Engineer: The target is a DUF6935 domain-containing protein from an Erysipelotrichia bacterium, and the binder is an 80-residue minibinder. How does the starting design sit?

Target sequence: MEKTFTYEKIPQNVEELKALSNLHDEYEVASLVVLVLAAYEHNVEEMINMYDYLNGPSEVSRYQRQFIDDRLKGKEYVARSYFNGTSPENNYTPEIPYSITVRDNPYSYDQEGYVTLFITSSGADSDRKVQLRKKGDQYFLWECYLWPDIRIPVKDDPWA

Starting design: DRNREKLREIRRKIYKAQEALKDGDITFDEFTERMEEIKREFEEKEKNGEIDVEPDKDLKETVNQDPEDIRENLGVPPDN

Predicted structure:
Amino acid sequence: MEKTFTYEKIPQNVEELKALSNLHDEYEVASLVVLVLAAYEHNVEEMINMYDYLNGPSEVSRYQRQFIDDRLKGKEYVARSYFNGTSPENNYTPEIPYSITVRDNPYSYDQEGYVTLFITSSGADSDRKVQLRKKGDQYFLWECYLWPDIRIPVKDDPWA
Amino acid sequence: DRNREKLREIRRKIYKAQEALKDGDITFDEFTERMEEIKREFEEKEKNGEIDVEPDKDLKETVNQDPEDIRENLGVPPDN
């Protein structure tokens, strides 16, 4: 199963993020992780606040903040790579409205209270995963695997 | 669907270890020991033909993952 979500803009703060979803749909929440990572290049502090909101009961530590900086600073294309229509050749530049497709597999729901969903990066050979944990009727980010091994944009590749 | 239930048992142990690490109930060294035991259990069941790993590539990747990488992806700072 797969679901595609479209968004007119990248949220600029937690209040705008809250307006997009009540966190009841796990596919929608997984797509919001992409949006929040994409906010890094616009405002790092607000991106961290939004990421913390998506983590729910799991607080974003100073260590995790540094981890995010290490993965995204100077590599903002990593987040953009998960938008449909992007590629190394177009500097991972999506058209607006932004479009994200989220997929499951036969094992996505095998652990009660958790879900693992998959998102295609145009810069990777295999889908990357997001793990969510259910709390009541809402889903929150448990583990994010969207960070590593995204091909650099063609414009930045000296051997392209 | 006996093989799928065995996969669920392995996955449950992984999530319980991750919960304990993230909650601060165990150290990273204790987490590593649990992950190594889970890996040995998975490998033993795989050798005995008790695990159907297709299409569950994610579980196989997770049991072979460096526990340090799992800690990082959980957002848990290093203890040592």

Analyst: All the structures here are computed, and every statement about binding rests on a prediction, not a measurement. The binder's first helix runs from the target loop bearing Y107, D110 and Q111 to the strand residues Y114, W142 and E143. Binder D58 and T62 meet target K129, while the fourth helix and the tail after it reach target Y63, F67, R71 and Y145.

Engineer: What happens when the binder takes D56N and E72P?

Analyst: A large predicted loss, and the mutant has no reliably placed pose. Originally, binder D56 rests against target Y107, and binder E72 lies on target F67 while pairing with target R71. Proline removes that charge and may distort the fourth helix, though its effect can't be separated from that of D56N.

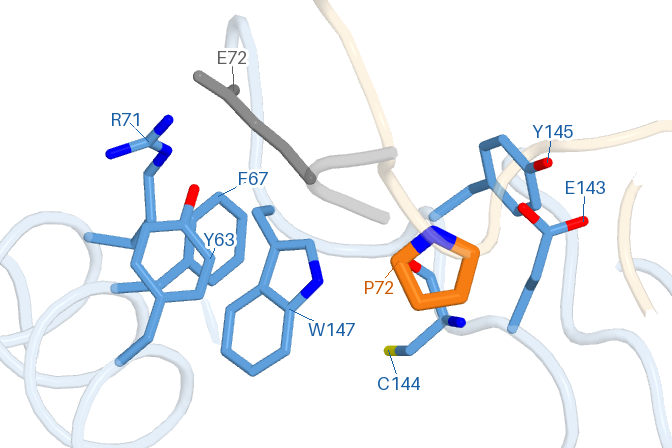
E72P is shown with the mutant laid onto the earlier pose near target F67 and R71, with the old side chain gray, the new one orange and target residues blue. Only one of the repeated predictions is pictured each time, with dashes for its possible hydrogen bonds; the discussion ignores those that don't recur across predictions.

Engineer: What about F42L, in the binder's second helix?

Analyst: That brings a predicted gain. Neither side chain has a steady contact with the target, but binder R11 now touches target D110, and binder D58 touches target F118. Leucine may let the helices settle differently, although the contacts don't establish a cause. The best design so far now carries L42.

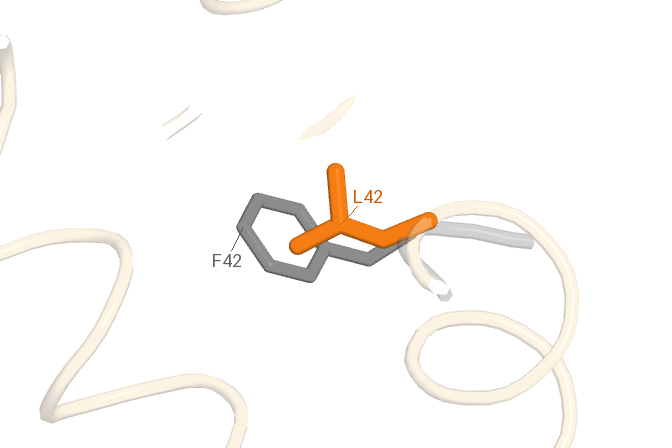
F42L is shown with no target residue close enough to draw.

Engineer: And E19S with L74F on that design?

Analyst: The pair gives a predicted loss. At binder position 19, serine still touches target W142 but lacks glutamate's hydrogen bond to target Y114, probably because it is too short. At position 74, phenylalanine keeps leucine's contact with target E143 but loses W142. Either could matter, and neither change is kept.

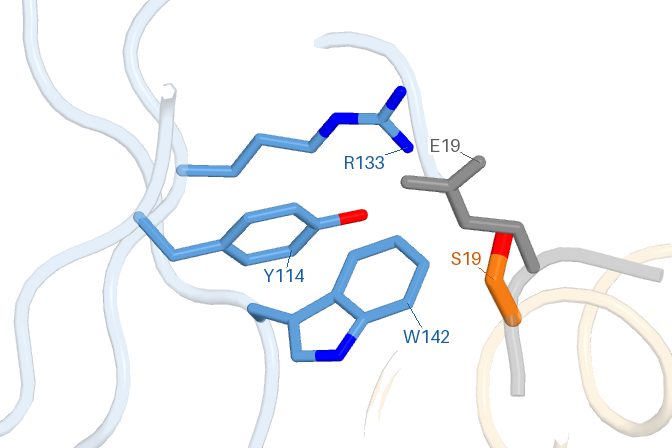
E19S is shown beside target Y114, R133 and W142.

Engineer: How does R71T in the binder fare?

Analyst: It is a large predicted loss. The binder's R71 hydrogen-bonds to target Y63, whereas threonine holds no steady contact, and the binder adopts a different pose. The long arginine may help position the fourth helix, but one missing bond need not explain the whole shift.

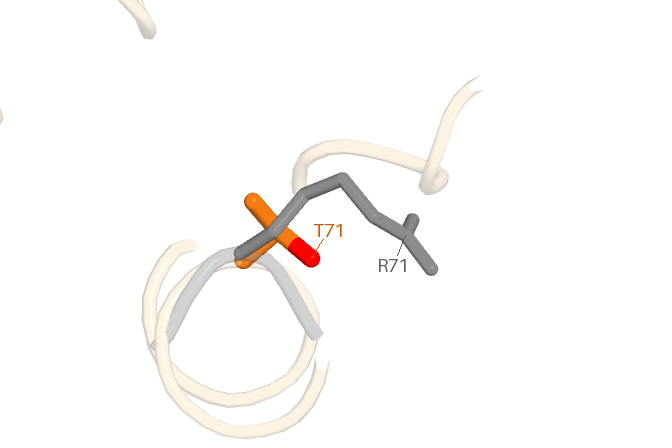
R71T is shown with the old binder laid onto the new pose and no target residue near enough to draw.

Engineer: Suppose the binder gets Y15I and T32A.

Analyst: Together they yield a predicted gain. Binder I15 fits against target Q111 and Y114 as tyrosine does, while giving up hydrogen bonds to target T116 and Q131. A compact hydrophobic side chain therefore seems sufficient here. Position 32 has no steady target contact either way, though alanine generally suits a helix better than threonine. Neither change can take sole credit, and both join the best design so far.

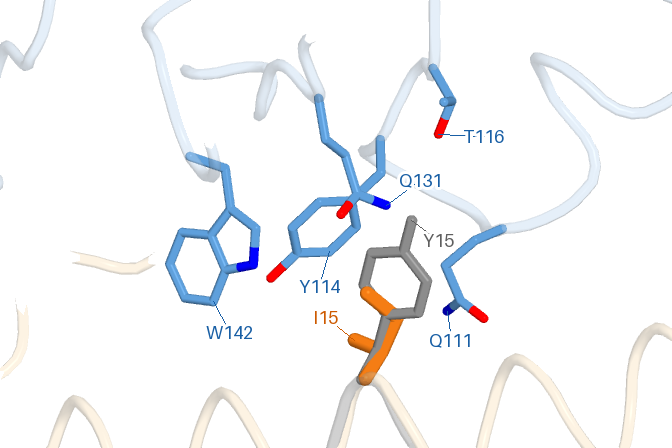
Y15I is shown among target Q111, Y114, T116 and Q131.

Engineer: What do E19M and N73R do?

Analyst: They cause a large predicted loss. Binder M19 stays against target W142, but it has neither glutamate's hydrogen bond to target Y114 nor its salt bridge to target R133. Binder R73 remains by target Y145 and pairs with target E143, yet loses asparagine's contact with target C144, including a backbone-to-backbone hydrogen bond. The new salt bridge apparently doesn't make up for what the pair removes.

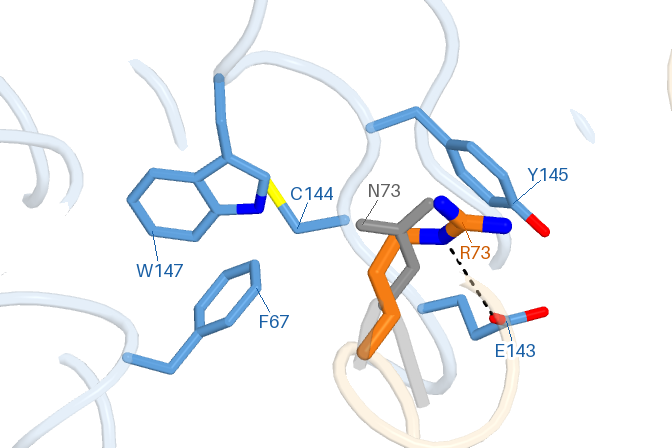
N73R is shown near target E143, C144 and Y145.

Engineer: And R4I, near the binder's N-terminus?

Analyst: The result is a predicted loss. Isoleucine preserves the contact with target Y107, but not arginine's hydrogen bond to the backbone of target P106 or its salt bridge to target D110. Binder R11 picks up a salt bridge to D110 as binder R8 loses one. Nonpolar contact alone seems insufficient at position 4.

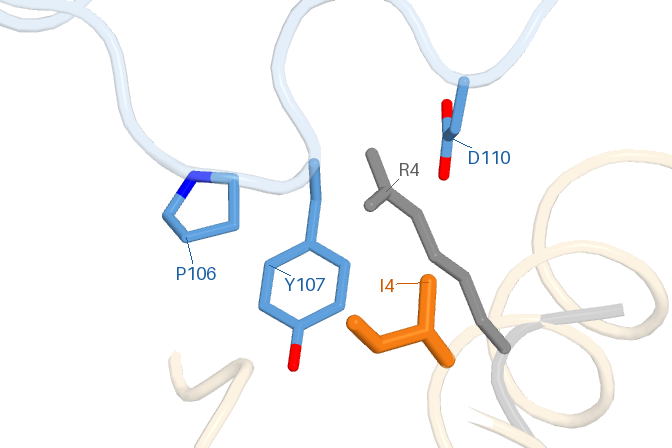
R4I is shown next to target P106, Y107 and D110.

Engineer: How about Q18H together with A32S?

Analyst: This mutant shows a predicted gain. Binder Q18 hydrogen-bonds to target W142 and E143, while histidine keeps the E143 bond and also lays its ring against that residue. A ring that can donate a hydrogen bond plausibly suits this acidic neighbor. Binder R8 also gains a bond to the backbone of target D110. Binder S32 has no steady target contact, but an indirect effect remains possible. The best design so far now has L42, I15, H18 and S32.

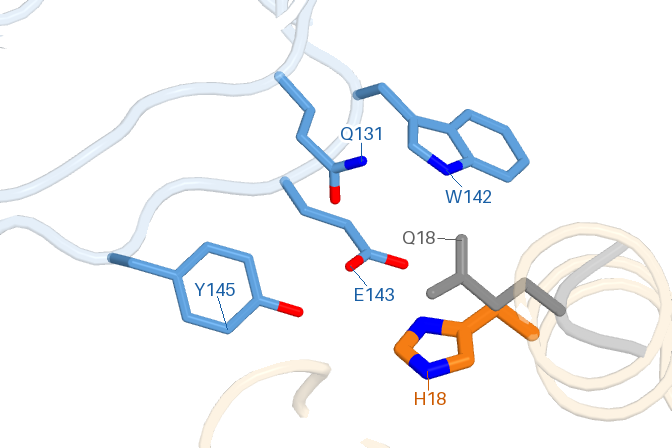
Q18H is shown beside target W142 and E143.

Engineer: What comes of E72Q and G75M?

Analyst: A predicted loss. Binder Q72 stays on target F67 and replaces the salt bridge to target R71 with a hydrogen bond. Binder M75 reaches target Y51, Q64, F67 and W147, but glycine's backbone bond to target S61 disappears. Binder N73 also loses its hold on target F67, C144 and W147. The added bulk may displace it, so a side chain that touches more is not necessarily a better fit.

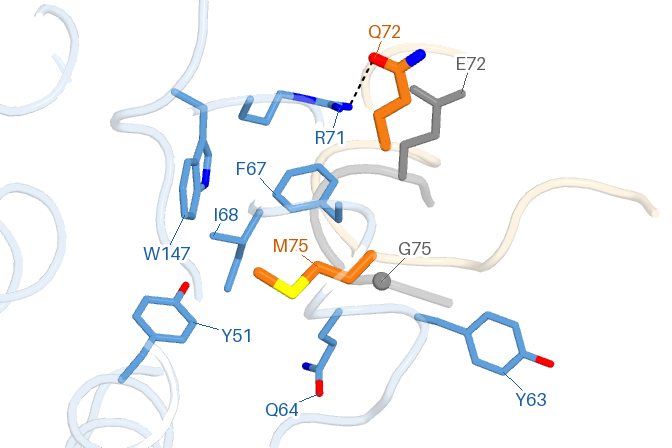
G75M and E72Q are shown among target Y51, Q64, F67, R71 and W147.

Engineer: And if binder position 4 takes R4Y?

Analyst: The prediction is essentially unchanged, so arginine stays. Tyrosine keeps the contact with target Y107 and the hydrogen bond to the P106 backbone. It loses the salt bridge to target D110, which binder R11 takes up. Since R11 does the same in the isoleucine mutant, the P106 bond looks more important than a charge at position 4.

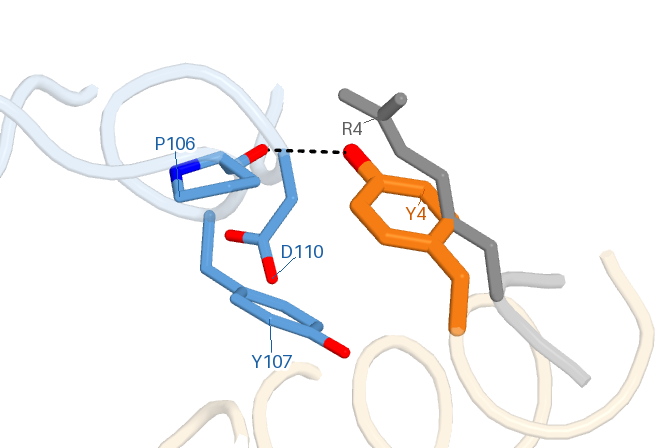
R4Y is shown alongside target P106, Y107 and D110.

Engineer: What does L74H do?

Analyst: It produces a large predicted loss. Binder L74 nestles against target E143, whereas histidine hydrogen-bonds to it. Meanwhile, binder N73 loses its bonds to target W147 and the C144 backbone, and binder R11 comes close to the like-charged target K129. A polar ring here may unsettle the neighboring residues at a cost greater than its new bond is worth.

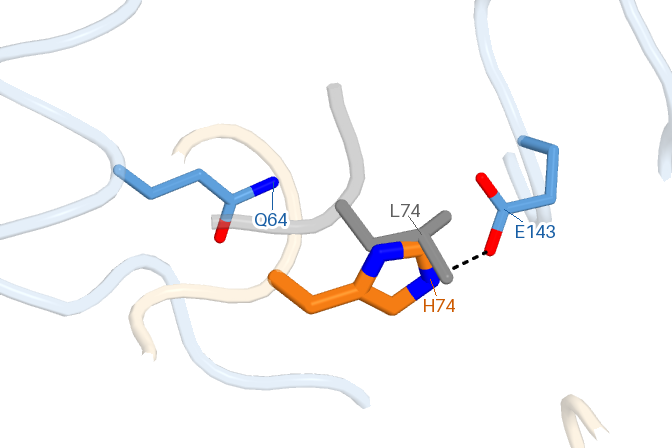
L74H is shown with target Q64 and E143.

Engineer: How do D56E and E72Y fare together?

Analyst: They come out as a predicted loss. Binder E56 still touches target Y107, but its longer side chain brings a negative charge near target D110, which may repel it. Binder L7 also loses contact with Y107. Binder Y72 gives up the salt bridge to target R71, lies against target Q66, F67 and D70, and hydrogen-bonds to D70. This mutant alone can't show which change is costly.

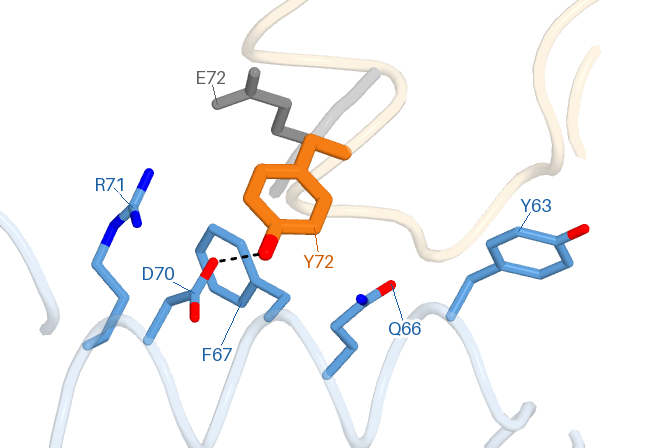
E72Y is shown near target Q66, F67, D70 and R71.

Engineer: What about R11L with Q65V?

Analyst: A predicted loss follows. Binder L11 touches target Q111 just as arginine does, and binder V65 lacks glutamine's faint contact with target Y145. Binder R8 loses its bond to the target D110 backbone. Removing a positive charge near that acidic residue may matter, but these small differences don't clearly explain the outcome.

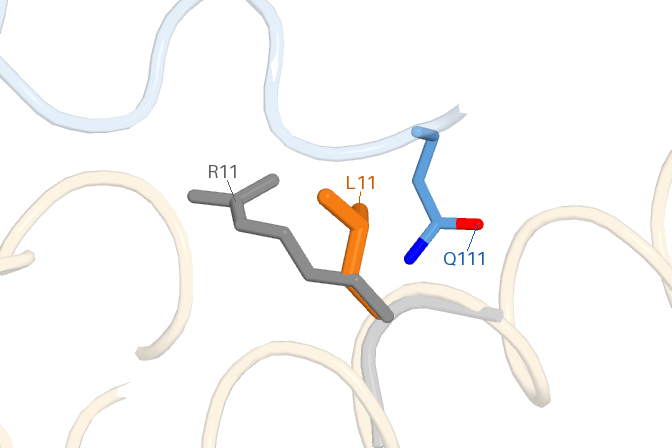
R11L is shown beside target Q111.

Engineer: And E19N with E72D?

Analyst: The prediction is a loss for this pair. Binder N19 hydrogen-bonds to target Y114 and W142 but has no charge to pair with target R133. Binder D72 keeps the charge and the contact with target F67, yet no longer bridges to target R71, probably for lack of reach. Each change removes a salt bridge, so the cost could lie with either.

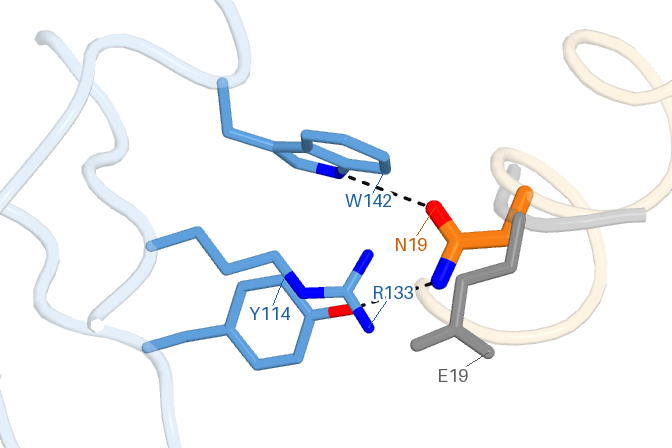
E19N is shown with target Y114, R133 and W142.

Engineer: What does E72Y do by itself?

Analyst: There is no appreciable predicted gain or loss, and glutamate stays. Tyrosine lies against target F67 without the salt bridge to target R71, so that bridge appears dispensable, at least with an aromatic replacement. This points toward D56E, or the combination, as the trouble in the earlier pair. It also makes E19N a likelier suspect than E72D, without settling the question.

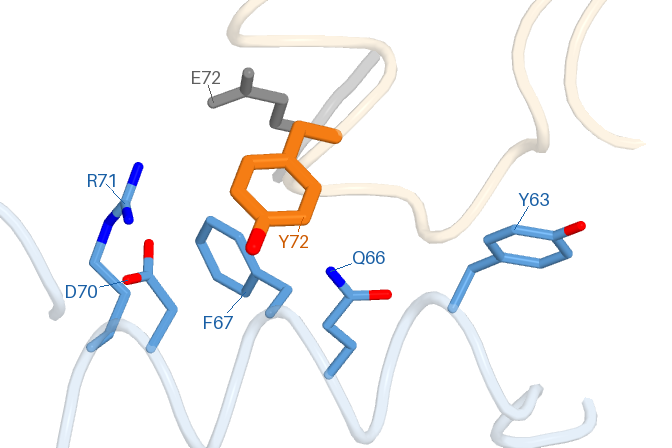
E72Y is shown with target F67, R71 and nearby residues.

Engineer: And R8K with G75L?

Analyst: The two bring a large predicted loss. Binder K8 still touches target D110 and keeps a backbone bond to target Q111, but loses arginine's salt bridge and hydrogen bond to D110. Binder L75 presses against target Y51, Q64 and F67 and gives up the backbone bond to target S61. As with methionine at 75, binder N73 loses its bonds to target C144 and W147. That suggests crowding, although R8K may contribute too.

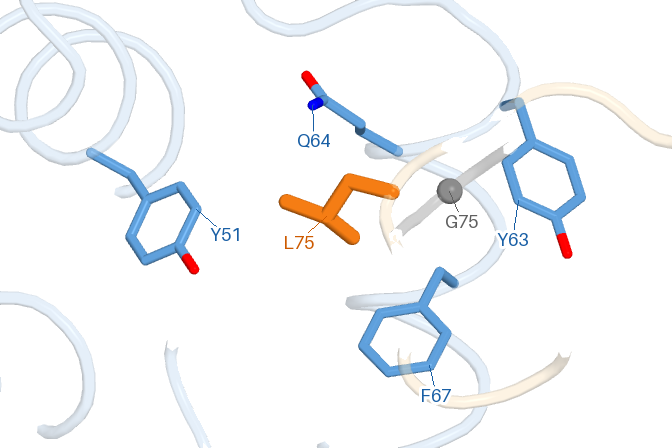
G75L is shown among target Y51, Y63, Q64 and F67.

Engineer: Which design is best overall?

Analyst: The one carrying Y15I, Q18H, T32S and F42L relative to the start. It shows a large predicted gain, and its interface is modelled with confidence.

Final design: DRNREKLREIRRKIIKAHEALKDGDITFDEFSERMEEIKRELEEKEKNGEIDVEPDKDLKETVNQDPEDIRENLGVPPDN

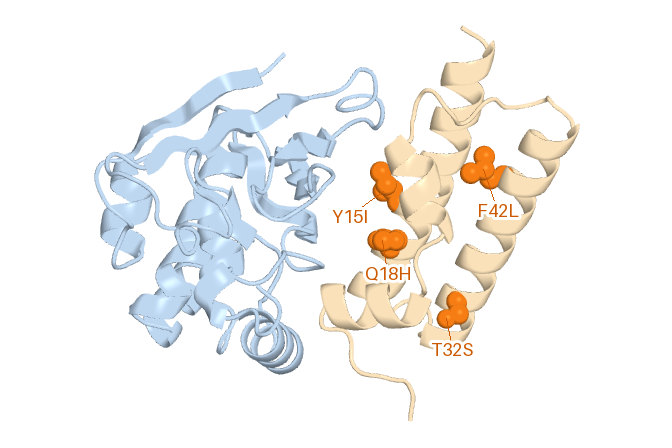
The whole final complex is shown with the target pale blue, the binder pale orange and the side chains that differ from the start as orange spheres.

Engineer: So what does this target want from a binder?

Analyst: Along the binder's first helix, the predictions favor a side chain at 4 that covers target Y107 and hydrogen-bonds to the P106 backbone, as arginine and tyrosine do. They also favor arginine at 8 for target D110, a compact hydrophobic residue at 15 against target Y114, histidine at 18 beside target E143, and glutamate at 19 for target Y114 and R133. Those preferences come from paired changes and are less certain. Binder K22, D58 and T62 add contacts with target W142 and K129, but their alternatives are untested. Away from the interface, leucine is favored over phenylalanine at 42.

Around the fourth helix, the predictions favor keeping binder R71, a glutamate or tyrosine at 72 against target F67, and N73 bonded to target C144 and W147, followed by leucine at 74 and glycine at 75. They argue against threonine at 71 and histidine at 74 and, more tentatively, against proline at 72, bulk at 75 and a longer acid at 56. New contacts in this region tend not to pay when they come at the expense of the binder's existing hydrogen bonds.